# Reading a nanobody's interface with a UBN2 domain

The surface this nanobody covers is mostly helical, with nonpolar side chains lying among polar and charged ones. It belongs to a UBN2 domain-containing protein from fabids. Every structure here is computed, and every effect on binding comes from calculation rather than experiment.

Target: MTIANNIKFTLLSTENQNAKDVLKLVEEKFHSANRALAGTLMAKLTTMKFDGSKSMQQYVLDMTNTTARLKSLGIIVDVSFLVQFIMNSLPTEYGAFHINYNVLKNKWNIDELSNKLIQEEEELKK

Starting nanobody: DVQLVESGGGLVQPGGSLRLSCAASESISSSNAMAWYRQGPGEQRELVAVIYSGSITDYADSVKGRFTISRDNAKNMVYLLMSNLRPEDTAVYYCNRNQFAPWGQGTQVTVSS

Backbone model:
């Protein structure tokens, strides 16, 4: 709506009255904004660190909400990458957990990983 | 997997109180963490409170001091006592063990004057 109104004003003031050219410019601006947002969300997903300021459940929820936003922009983050991002984001207190995960023959799926992380968080609070 | 049914929501004025209930279809072990989540209009789902095995609990900053999570393993129930409710607490509330387990229908809480 607002973008469409701005384009109509531009058409009134320009020597170029080709509606196809104007529509292409609008699409490029919209796609550029989506690419910038997607880049920001990917950077967030890959650089997030768990520092204990939030519970593990909320932290994992924030990461999956970020992947949901990426999906709405047409970018699908495979669950195996999400698992890697979570594991790489853990602080040094989770070192034994990280070692245990790395030696597993059959890696946990995301549900199992989440449960194990919640259990480890509880143990570390004791 | 355990089925969870949320109830106890409703319309309440600011400053009011509600008690939400979560009934599990089978035994919830004391070793399982249970949690309440909420999702406001047009918002992403967020964690509200978690109760770990036994009595250890944790809360979102926005609800600390106002909400209390508890559990009754003998009855397979998890509760959320909400006090001093604010309009921003308006949401559908869900009970779950983590965000990857199947979600129930939730229970609507609406706080408005």

Numbering is sequential along each chain, with no antibody scheme applied. Initially, the nanobody's framework meets target Q57, Q58, L61, N65 and R69. Its CDR2 loop faces I118, E121, E122 and K125, while CDR3 spans V60 to T64 and I110 to N115. Each variant mutates the running best, at first the starting nanobody.

## R97L

Does R97L gain or lose affinity? It is predicted to lose it. In CDR3, binder R97 forms a salt bridge with target D111 and a hydrogen bond with N115. Leucine can make neither, which plausibly explains why the variant finds no reliable pose.

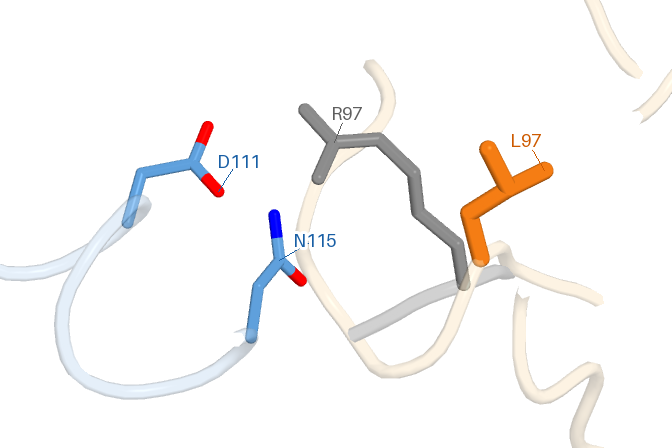
R97L overlaid on the earlier pose near D111 and N115, with the old side chain gray, the new one orange and target residues blue. The close-ups each come from a single predicted structure, whose polar contacts are dashed; the text counts only contacts that most of the models share.

## Y52F

After Y52F, how well does the nanobody bind? Much less well, the prediction says. Binder Y52 in CDR2 lies against target I118, E121 and E122 and hydrogen-bonds to E121. Phenylalanine gives no dependable pose, perhaps because a ring without a polar tip suits these glutamates poorly.

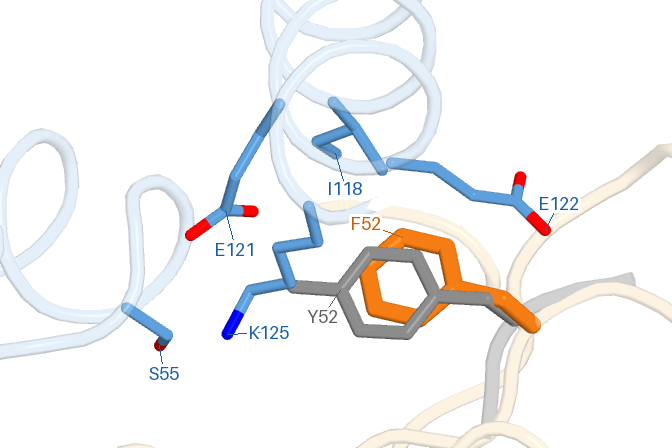
Y52F overlaid on the earlier pose near target I118, E121 and E122.

## A33V

Is A33V enhancing, neutral or detrimental? Strongly detrimental, as modelled. Binder A33 in CDR1 only grazes target Q57 and I118. Valine's branch may crowd this spot, but without a trustworthy pose that remains a guess.

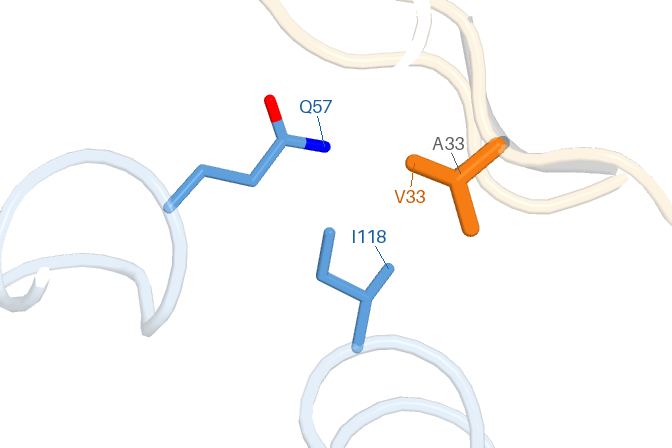
A33V overlaid on the earlier pose near target Q57 and I118.

## D58N

Does D58N damage binding? It does; predicted binding suffers badly. Binder D58 in CDR2 pairs with target K125, and asparagine keeps its shape but removes its charge. No clear pose emerges, so we cannot tell whether the salt bridge itself is the reason.

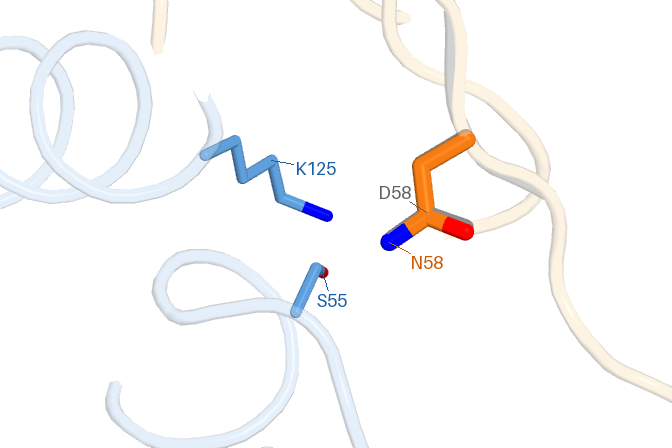
D58N overlaid on the earlier pose near target S55 and K125.

## F100R

Does F100R weaken or strengthen the grip? It greatly weakens the computed grip. Binder F100 in CDR3 rests on target V60, T64, I110, D111 and S114. Arginine yields no convincing pose, probably because this partly greasy site prefers a ring to a flexible, charged chain.

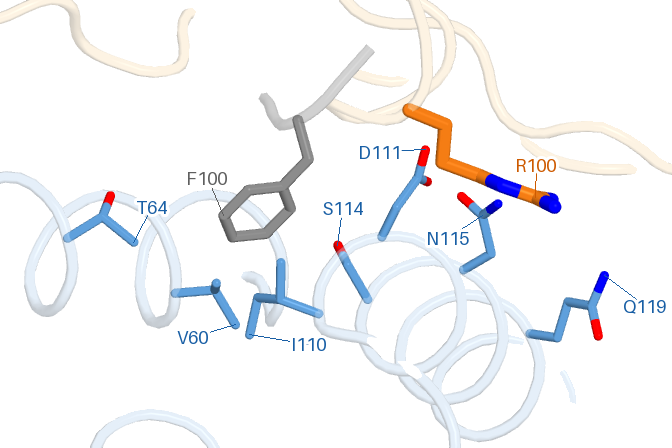
F100R overlaid on the earlier pose near target V60, T64, I110 and D111.

## S53P

Is S53P likely to make the nanobody stickier? No, it is predicted to be far less sticky. Binder S53 in CDR2 hydrogen-bonds to target E122 through both backbone and side chain. Proline has neither a backbone NH nor a hydroxyl, a likely reason the variant cannot be placed with confidence.

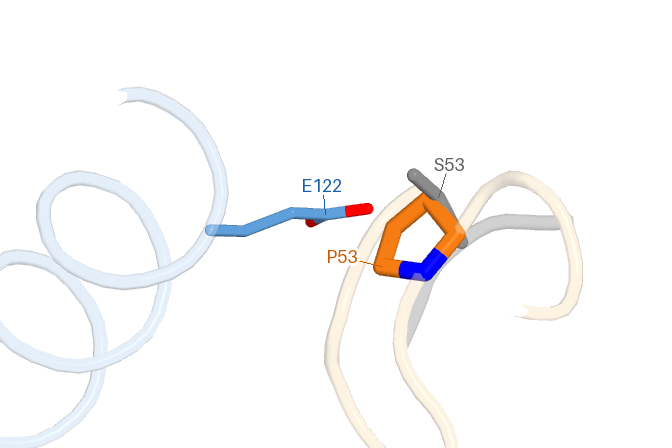
S53P overlaid on the earlier pose near target E122.

## S31N

Does S31N lose or gain affinity? It makes a large predicted gain and becomes the running best. Binder S31 in CDR1 has no lasting target contact, and asparagine only brushes target Q119. Meanwhile, binder L47 loses its backbone hydrogen bond to target Q58, and binder D58 its salt bridge to K125, so that bridge appears dispensable. These contacts do not explain the gain.

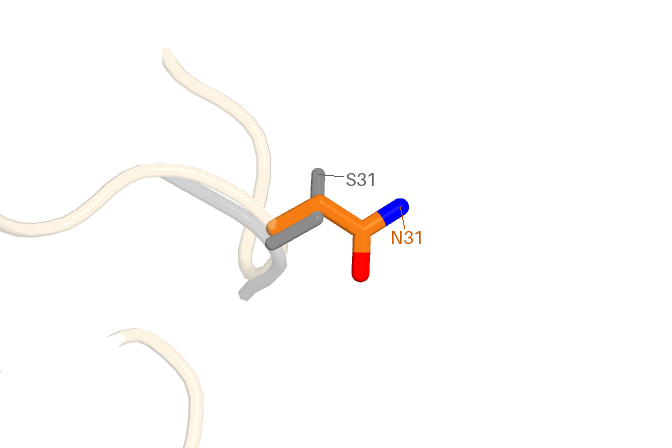
S31N, with no target residue close enough to draw.

## R97Y

How well does the nanobody bind after R97Y? Far less well, by prediction. In the running best, binder R97 keeps its salt bridge to target D111 and makes a backbone hydrogen bond to Q57. Tyrosine leaves the pose unresolved, suggesting that bulk and a hydroxyl cannot replace the charge.

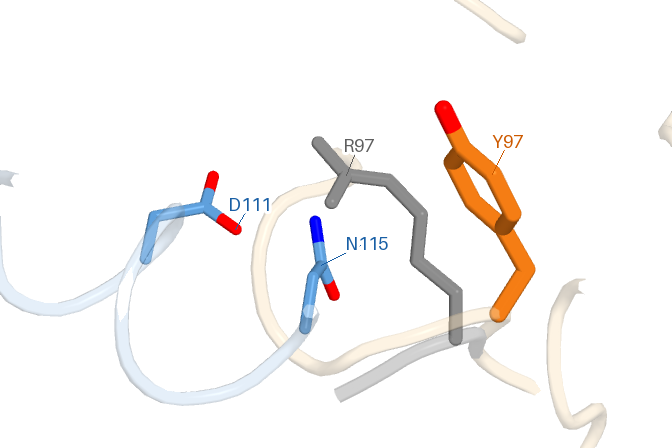
R97Y overlaid on the earlier pose near target D111 and N115.

## N31H

Would you class N31H as enhancing, neutral or detrimental? Severely detrimental in the model. Histidine gives up binder N31's faint touch on target Q119, while binder L47 regains its backbone bond to Q58. Such small changes hardly account for the drop; the ring may disturb CDR1's shape.

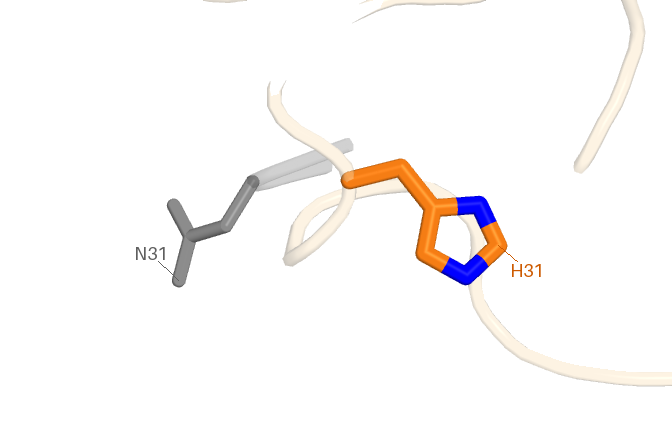
N31H with the old binder overlaid on the new pose and no target residue close enough to draw.

## Y52K

Does Y52K harm binding? It does; modelled binding suffers. Binder K52 still lies against target I118 and E122 and forms salt bridges with E121 and E122, but sits near the like-charged K125. Binder residues 31 to 33 gain hydrogen bonds to Q119 or N115, while S53 and G54 each lose one to E122, and R97 its backbone bond to Q57. Repulsion and rearrangement may outweigh the new bridges.

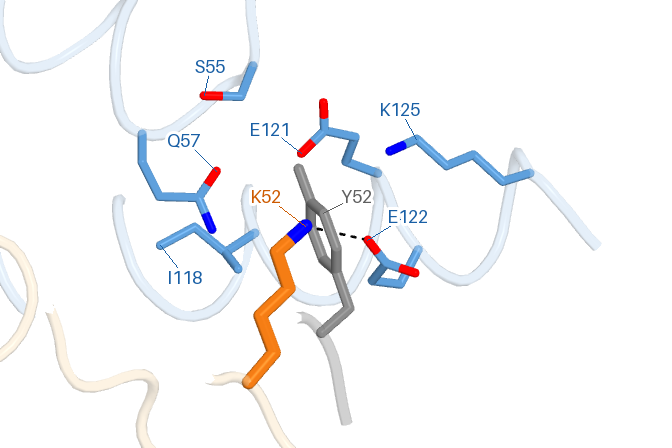
Y52K among target I118, E121, E122 and K125.

## R97M

Is the grip weaker or stronger with R97M? Much weaker, as computed. Methionine is long and flexible like binder R97, but cannot form a salt bridge with target D111, and no reliable pose results. Leucine, tyrosine and methionine all lack the positive charge, which points to charge as the requirement.

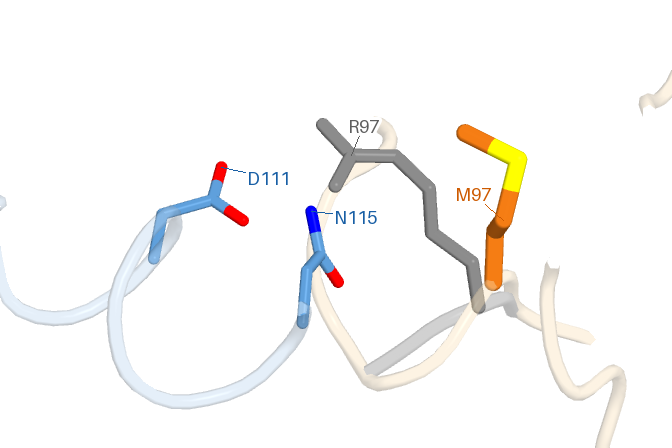
R97M overlaid on the earlier pose near target D111 and N115.

## Q99S

Should Q99S make the nanobody stickier? Yes, it is predicted to be stickier, and it joins S31N in the running best. Like glutamine, serine at this CDR3 position hydrogen-bonds to target T64 and the V60 backbone, and packs against L61 and T64. Binder F100 trades target S114 for M63 and L82, and binder N32 gains a hydrogen bond to Q119. The shorter side chain may let the neighbouring ring settle among nonpolar residues.

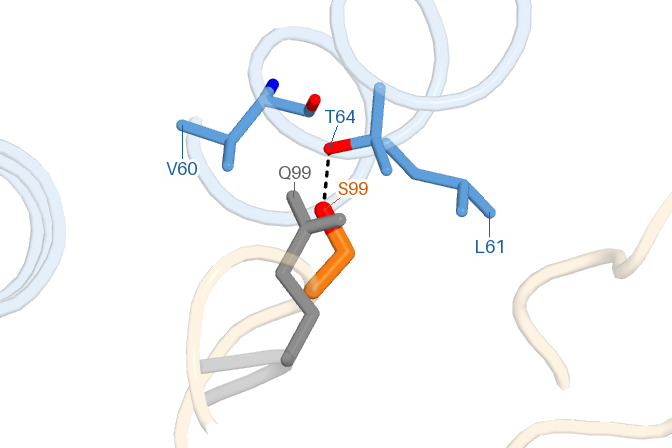
Q99S beside target V60, L61 and T64.

## Y52F with S31N and Q99S

On this background, does Y52F gain or lose affinity? It loses heavily in the prediction. Binder Y52 still rests on target I118 and E122 and hydrogen-bonds to E121. Removing its hydroxyl again leaves no dependable pose, reinforcing the inference that this acidic patch wants a polar group.

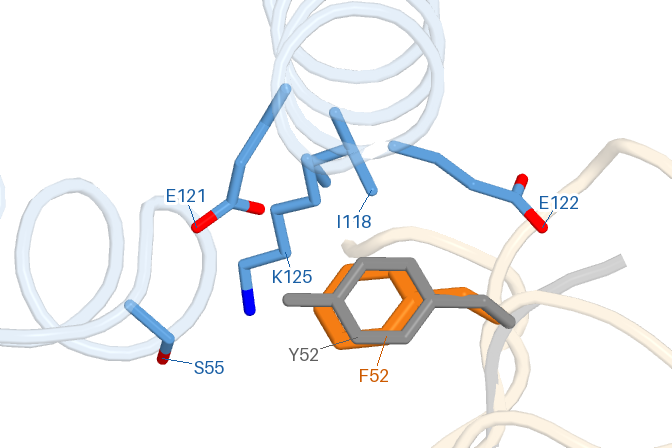
Y52F overlaid on the preceding design's pose near target I118, E121 and E122.

## I56D

After I56D, how well does the nanobody bind? Better, by prediction, so the mutation is carried forward. Neither isoleucine nor aspartate at this CDR2 position keeps contact with the target. Binder A35 now packs against target Q57, while binder Y52 loses its hydrogen bond to E121, so that particular bond seems optional. The cause of the gain is unclear; aspartate may suit an exposed loop better.

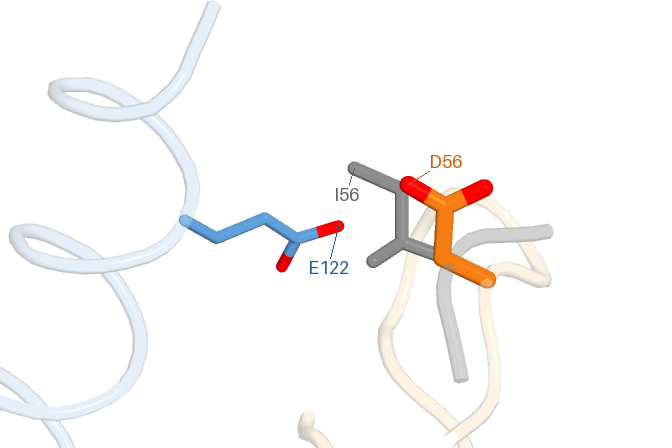
I56D near target E122.

## F100L

Is F100L enhancing, neutral or detrimental? Its computed effect is strongly detrimental. Leucine keeps binder F100's contacts with target V60, T64 and I110 but misses M63 and L82. Binder A35 also leaves Q57, and binder G54 loses its backbone bond to E122. Being nonpolar is apparently not enough without the ring's reach.

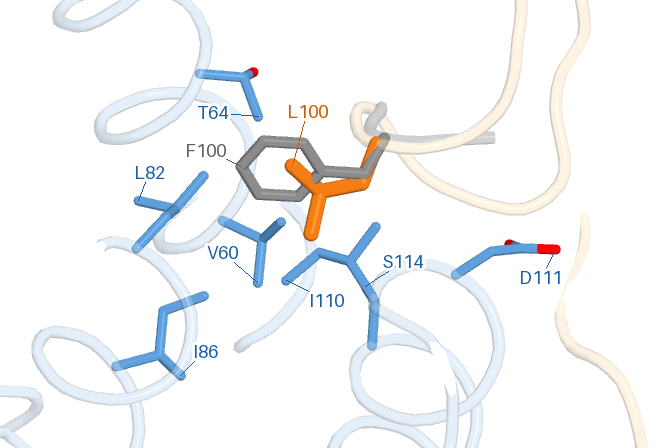
F100L among target V60, T64, L82 and I110.

## N32L

Does N32L damage binding? It doesn't; predicted binding is about level, and the running best stays. Binder N32 in CDR1 hydrogen-bonds to target N115 and Q119, whereas leucine simply leans on N115. Either packing compensates or those bonds contribute little.

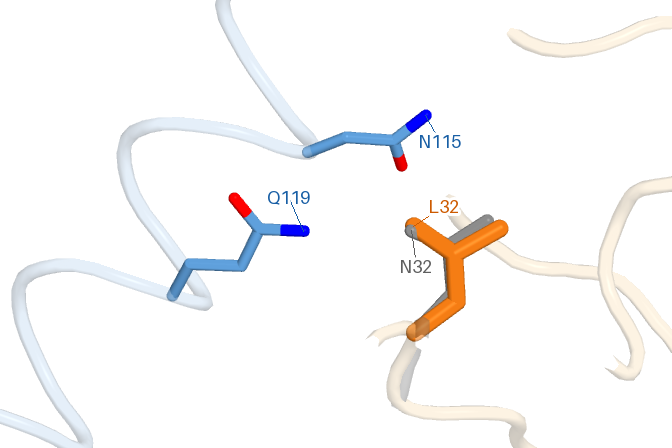
N32L beside target N115 and Q119.

## N31Q

Does N31Q loosen or tighten the grip? Neither; the modelled grip is essentially unchanged, and asparagine stays. Binder N31 by now makes a backbone hydrogen bond to target Q119, which glutamine only skims. Since both fare well where serine and histidine do not, the shared amide may matter more than that bond.

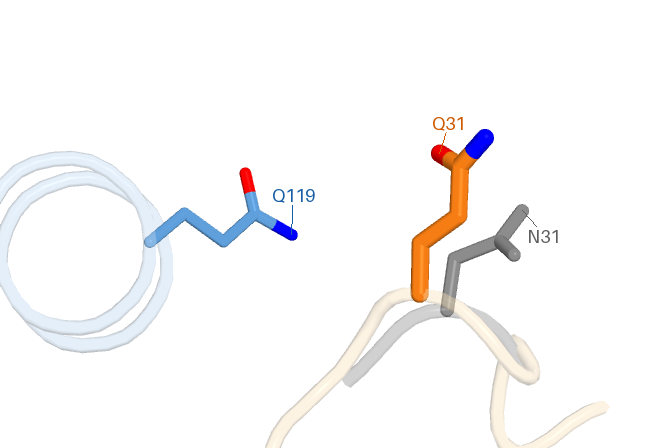
N31Q near target Q119.

## What this target wants

The overall best carries S31N, I56D and Q99S. Its interface is confidently modelled, and its predicted binding is far better than at the start.

Final nanobody: DVQLVESGGGLVQPGGSLRLSCAASESISSNNAMAWYRQGPGEQRELVAVIYSGSDTDYADSVKGRFTISRDNAKNMVYLLMSNLRPEDTAVYYCNRNSFAPWGQGTQVTVSS

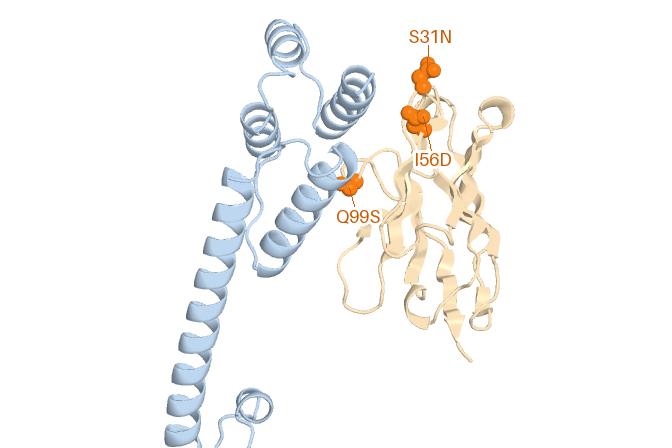
The final complex, with the target pale blue, the binder pale orange and the mutated side chains as orange spheres.

In CDR3, the predictions favor positively charged R97 against target D111, a small polar S99 at T64, and a full aromatic ring at 100 reaching V60, M63, L82 and I110. In CDR2, they favor tyrosine at 52 and a hydrogen-bonding serine at 53, both against target E122. Binder N98, which bonds to target D111 and N115, and framework Y37, Q44, R45 and L47 also form the interface, though none is tested by mutation.

At the margins, the predictions favor an amide at binder position 31 and aspartate over isoleucine at 56, while 32 accepts asparagine or leucine. They argue against uncharged residues at 97, leucine or arginine at 100, phenylalanine or lysine at 52, proline at 53, histidine at 31, valine at 33 and asparagine at 58.